# Reading the interface of a minibinder for TsaE

The target is the tRNA threonylcarbamoyladenosine biosynthesis protein TsaE from Bacteroidales.

Target sequence: MEIKIQSLDQIHEAARRFIEAMGDNTVFALYGKMGAGKTTFIKAVCEELGVSDVITSPTFAIVNEYRSDIAGELIYHFDFYRIKKLEEVYDMGYEDYLYSGALCFIEWPELIEELLPGNTVKVTIEEIENGERKVTLEQLD

Starting binder sequence: SSEEMRQLYRDQRNFIKWLIRTRAEYAALDASQILPGIMPKVDATLKAIQEVMLAKFNAREAEIKRKQQ

Every structure and outcome here reflects a computer's prediction of the interface, not a laboratory measurement.

## Step 1

What happens when the binder takes on two tyrosines, I20Y and Q50Y? The pair is predicted to be strongly deleterious. In helix 1, I20 rests against the target's R16 and I19; in helix 2, Q50 touches target I70 and hydrogen-bonds to its backbone. The variant has no reliable placement, perhaps because a ring is too bulky at one site or both.

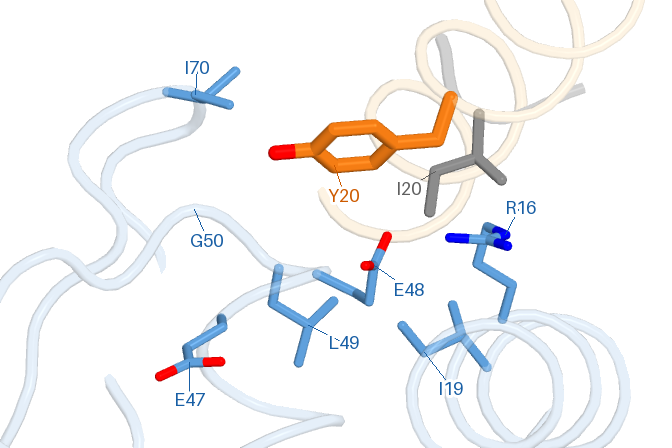
I20Y, with the old side chain in gray, the new one in orange and target residues, including R16 and I19, in blue. Only one of the repeated predictions is pictured each time, with dashes for its possible hydrogen bonds; a bond that most other predictions lack is treated as absent in the text.

## Step 2

How does the starting design respond to R10A, Q12T, R13A and E61K? These mutations are expected to hurt badly. Binder R13 and E61 form salt bridges with target E73 and R67, respectively, while Q12 hydrogen-bonds to the target backbone at A71 and R10 grazes target D24. No dependable binding arrangement is predicted afterward. Losing the charge pairs is a plausible cause, though no mutation is isolated.

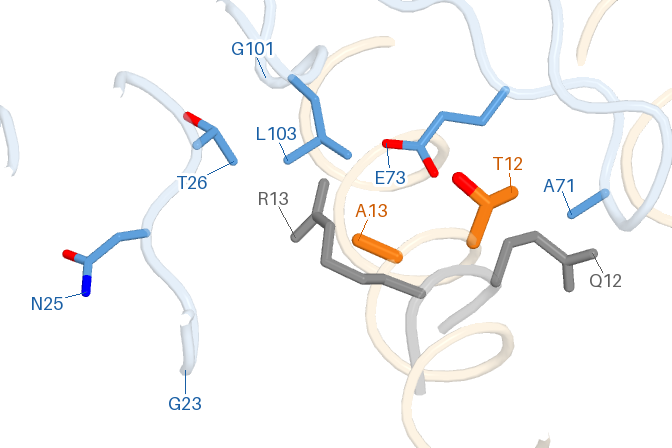
R13A and Q12T near target A71, E73, G101 and L103.

## Step 3

What about Q12Y with F57V? The combination is predicted to be severely deleterious. It enlarges the binder's hydrogen-bonding partner for target A71 and shrinks the side chain lying against target G72. Either change could spoil the fit, and the variant's position is too uncertain to say which.

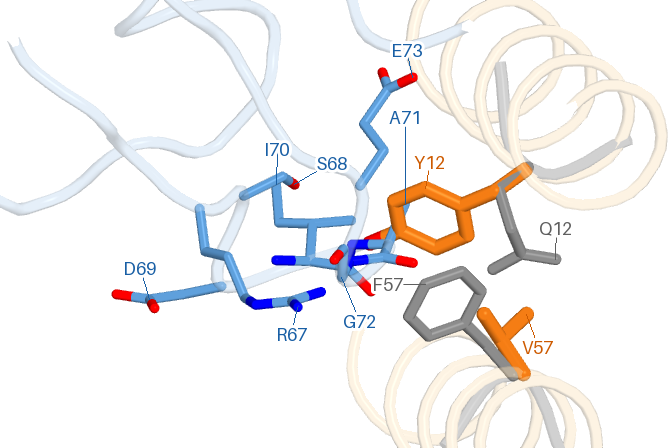
F57V and Q12Y, laid onto the earlier design's pose, beside target R67 through E73.

## Step 4

What does Y9P do in helix 1? It is predicted to be beneficial and gives the best design so far. The tyrosine contacts target E73, L74, G101 and A102, whereas proline reaches only G101. Nearby, binder Q12 settles against target A71 and E73 and gains a hydrogen bond to the G72 backbone, although binder R13 and K17 give up some contacts. Proline usually strains a helix, so the gain may come from this resettling.

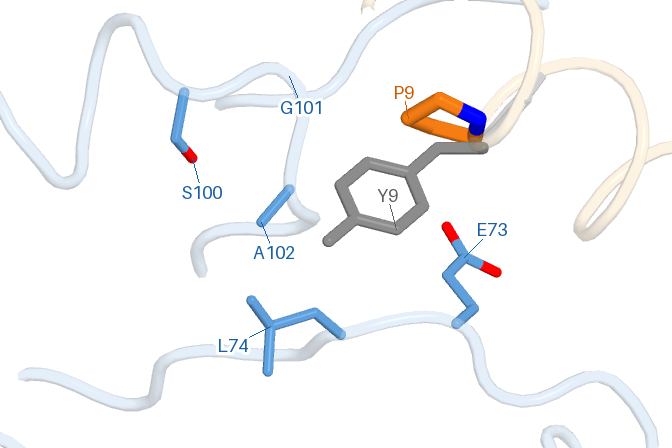
Y9P beside target E73, L74, G101 and A102.

## Step 5

With P9 in place, what follows from K17A? This is expected to hurt a great deal. The lysine lies against target E20, and with alanine the binder cannot be placed with any certainty. The length of lysine, its positive charge near a glutamate, or both may matter.

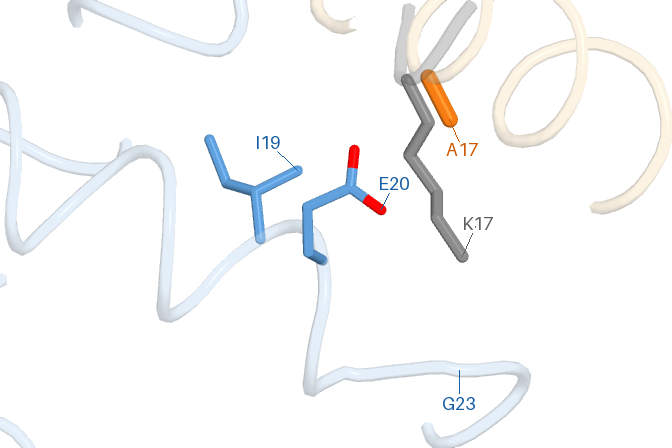
K17A, laid onto the earlier design's pose, near target I19, E20 and G23.

## Step 6

And if S1P comes together with P9Y? The pair is expected to help, and both are carried forward. P1 meets target S100, where serine had no lasting contact. The restored Y9 covers target A102 as well as G101, and binder R6 gains a hydrogen bond to the backbone of target Y99. The binder's N-terminal end may thus sit better, but this comparison does not divide the credit.

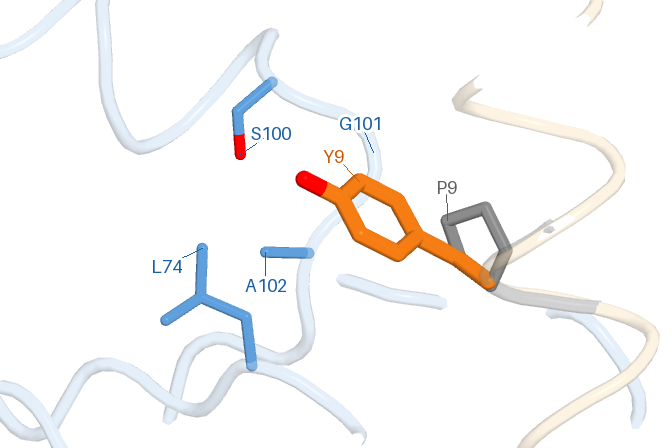
P9Y beside target L74, S100, G101 and A102.

## Step 7

Does shortening an acidic side chain, E25D, make a difference? It is predicted to be neutral, so E25 stays. Neither residue holds a contact with the target, and the charge is unchanged.

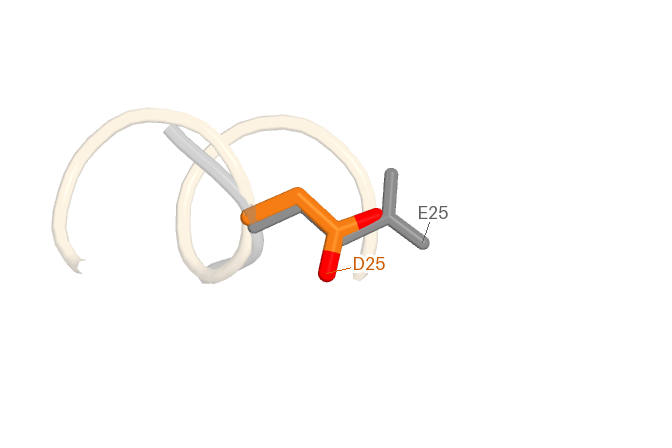
E25D, with no target residue close enough to draw.

## Step 8

What comes of combining P1S, E25D, D30N and P36E? The set is expected neither to help nor to hurt, and is left aside. Binder positions 25, 30 and 36 have no stable target partner before or after. Serine gives up P1's contact with target S100, which appears dispensable in this combination.

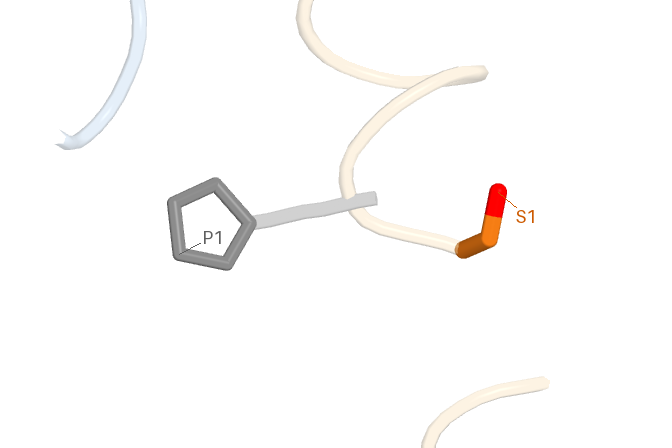
P1S, with the old binder laid onto the new pose and no target residue near enough to show.

## Step 9

How do Y9W and R21K fare? Together they are predicted to be deleterious. Tryptophan adds target L74 and S100 to the G101 and A102 that tyrosine covers, but the shorter K21 loses arginine's salt bridge with target E20. Binder K17 also leaves E20, and binder Q12 loses its hydrogen bond to target G72. These losses may outweigh the broader packing.

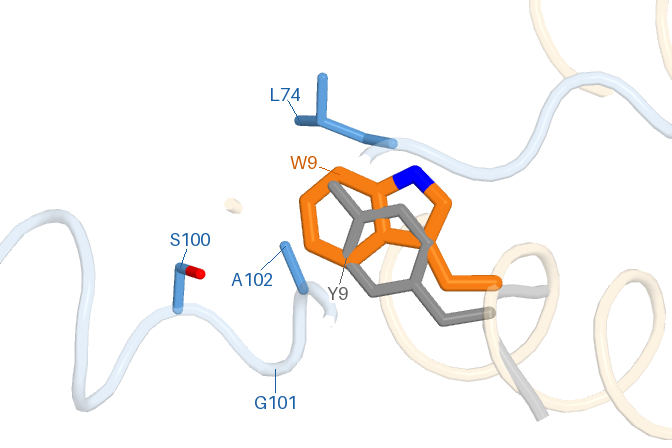
Y9W beside target L74, S100, G101 and A102.

## Step 10

What if an acidic residue turns hydrophobic, as in D30L? The mutation is expected to hurt. Neither side chain engages the target steadily, so the contacts do not explain the result.

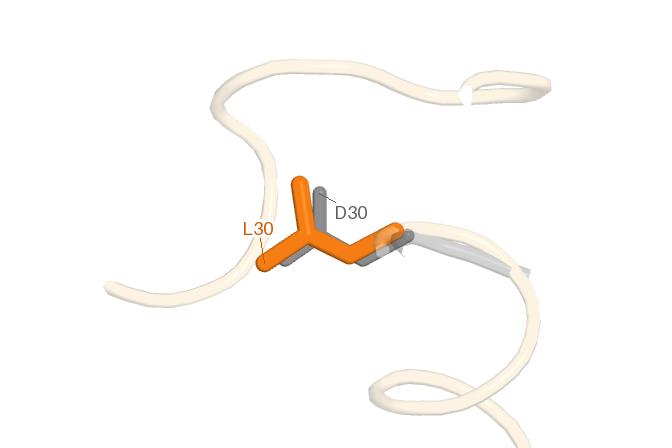
D30L, with no target residue within drawing range.

## Step 11

Where do R10K and I20L lead? They are predicted to be neutral and are not kept. Lysine drops a glancing contact with target D24, while leucine stays on target I19 but leaves R16. A similarly sized aliphatic side chain seems sufficient at binder position 20.

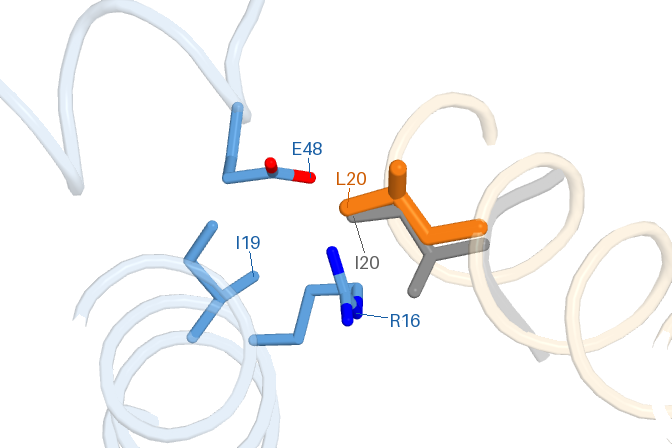
I20L near target R16, I19 and E48.

## Step 12

What should we expect from P1N and A59E? The predicted effect is neutral, leaving the best design so far unchanged. Asparagine loses proline's contact with target S100, and binder position 59 has no regular partner either way. Again, the N-terminal contact looks optional.

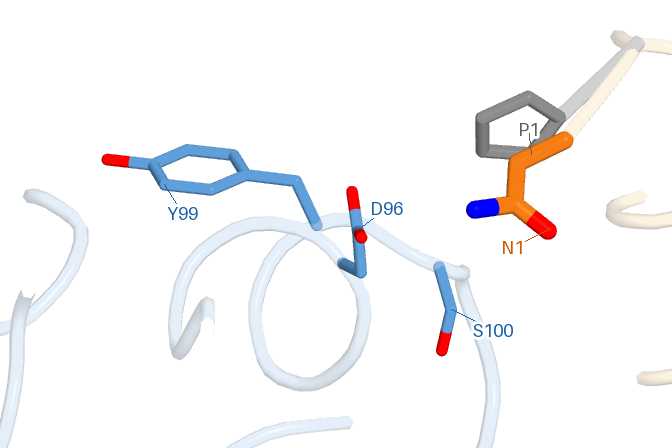
P1N near target D96, Y99 and S100.

## Step 13

What happens when F15M trades a ring for a flexible chain? It is predicted to be strongly deleterious. F15 only brushes target A71, yet the methionine variant has no trustworthy placement. So faint a contact does not explain the drop; the ring may instead support the binder's own fold.

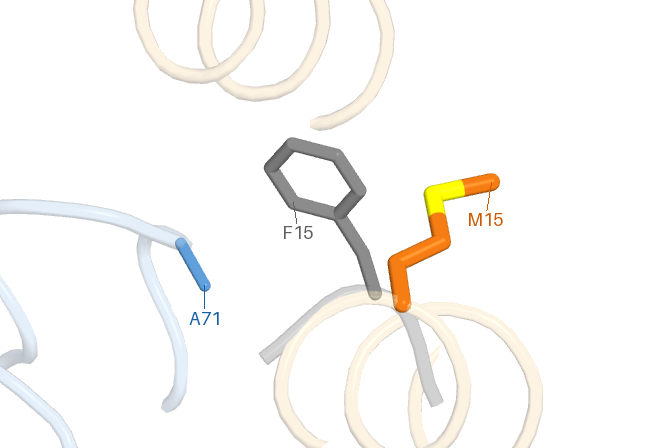
F15M beside target A71.

## Step 14

How does helix 1 take R6L, Y9I, Q12K and I20F? The group is expected to hurt. Leucine's side chain cannot make R6's hydrogen bond to target Y99, and I9 keeps target G101 but loses A102. K12 preserves the hydrogen bonds to the target backbone while leaving target E73, and F20 retains target R16 and I19.

Elsewhere, binder R10 gains a salt bridge with target D24, but binder I16 parts from target L49 and I70, and binder P1 from target S100. The cost may be spread across these losses.

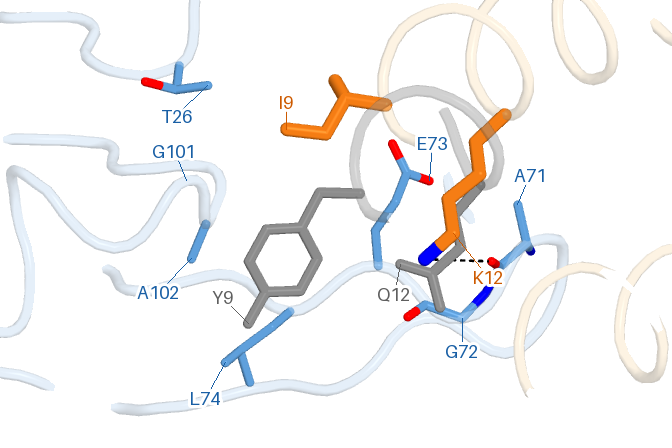
Q12K and Y9I near target A71, G72, E73, G101 and A102.

## Step 15

What does K17M, long but uncharged, bring? It is predicted to be deleterious, though less so than alanine was. Methionine leans on target I19 instead of E20. Taken together, the two substitutions suggest that length supplies part of what lysine offers and charge may supply the rest.

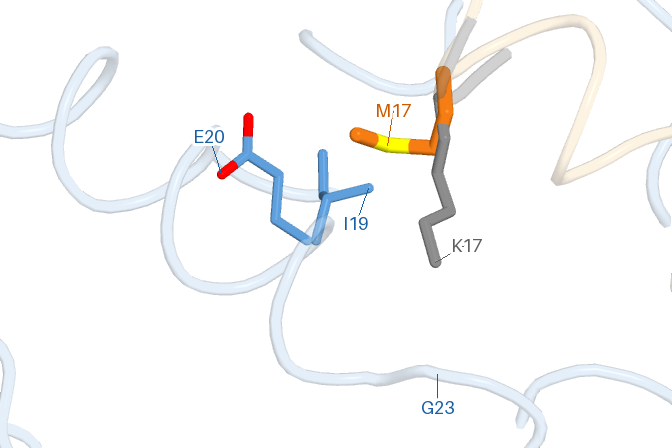
K17M near target I19, E20 and G23.

## Step 16

Do P1S and D30E shift the balance? They are predicted to be neutral and are not adopted. The contact between binder P1 and target S100 disappears, binder R13 gains packing against target E73, and position 30 remains unengaged. Unlike leucine, glutamate preserves the charge there, which may be why it is tolerated.

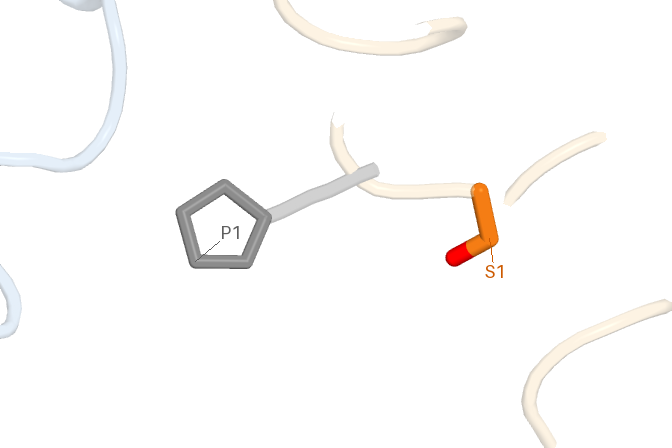
P1S, with the old binder overlaid on the new pose and no target residue close enough to draw.

## Step 17

What about Y9M, Q33G, I34V and N58Q together? They are expected to make little difference, so the best design so far stands. M9 keeps target G101 and loses A102, while the other three positions make no persistent target contact in either form. An aromatic ring does not seem essential at binder position 9.

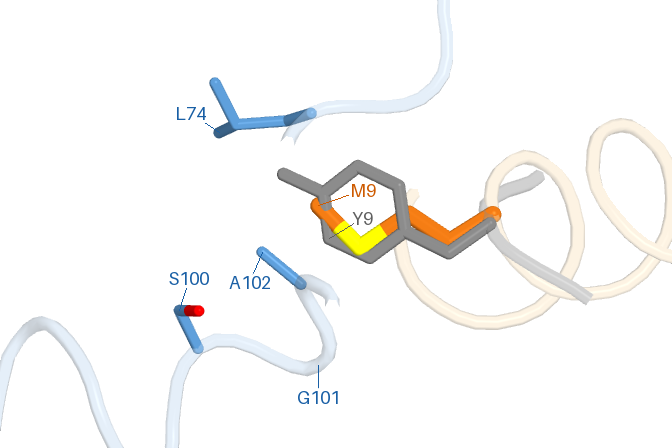
Y9M beside target L74, S100, G101 and A102.

## Step 18

What results from I20L, A24E, E25D and R60Q? The set is predicted to be beneficial, and all four are kept. Where alanine had no partner, E24 forms a salt bridge with target R17, though it also approaches the like-charged target E20. L20 holds target I19 and releases R16, and positions 25 and 60 stay unengaged. Binder P1 and F15 gain contacts with target Y99 and I70, respectively, while binder R21 comes near the positive target R17.

The new salt bridge is an attractive explanation, since I20L and E25D appeared in neutral steps, but no variant tests A24E alone.

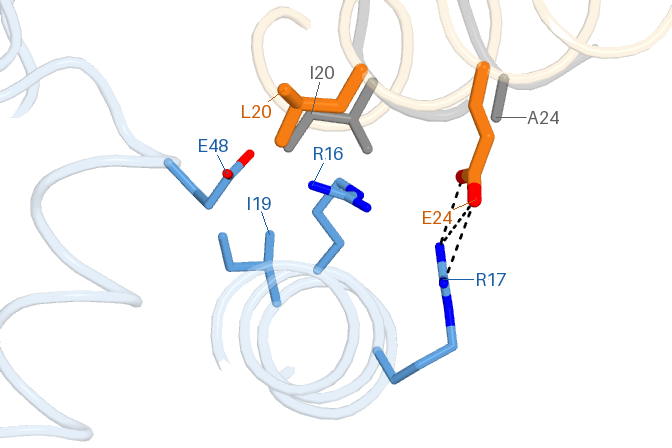
I20L and A24E near target R16, R17, I19 and E48.

## What this target wants

The design from step 18 is the best overall and is predicted to be far better than the start. It carries S1P, I20L, A24E, E25D and R60Q.

Final binder sequence: PSEEMRQLYRDQRNFIKWLLRTREDYAALDASQILPGIMPKVDATLKAIQEVMLAKFNAQEAEIKRKQQ

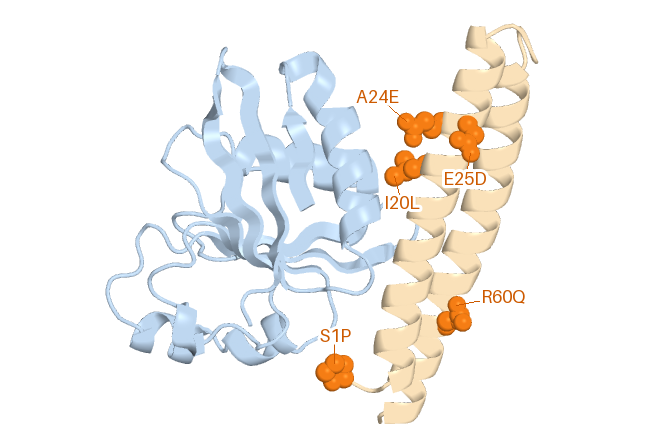
The final complex, with the target in pale blue, the binder in pale orange and side chains that differ from the start as orange spheres.

The predictions favor an interface carried mainly by helix 1, with polar side chains reaching the target's backbone: binder R6 to Y99, Q12 to A71 and G72, and R13 to G23 and N25. Aliphatic residues suit the neighboring patch, with binder I16 on target L49, I70 and A71, and isoleucine or leucine at position 20 on target I19. Position 9 accepts several shapes against target G101. From helix 2, Q50 hydrogen-bonds to the target backbone at D69 and I70, while the hydrophobic L54 and F57 cover target A71.

The favored design also pairs opposite charges: binder R13 with target E73, R21 with target E20, E24 with target R17, and E61 with target R67.

The predictions argue against stripping the charge from binder K17, replacing F15 with methionine or putting leaine-like bulk at position 30, as D30L does, even though these residues make few or no target contacts. Less certainly, because the mutations came in groups, they disfavor breaking the salt bridges, shrinking F57 or placing aromatic rings at binder positions 12, 20 and 50.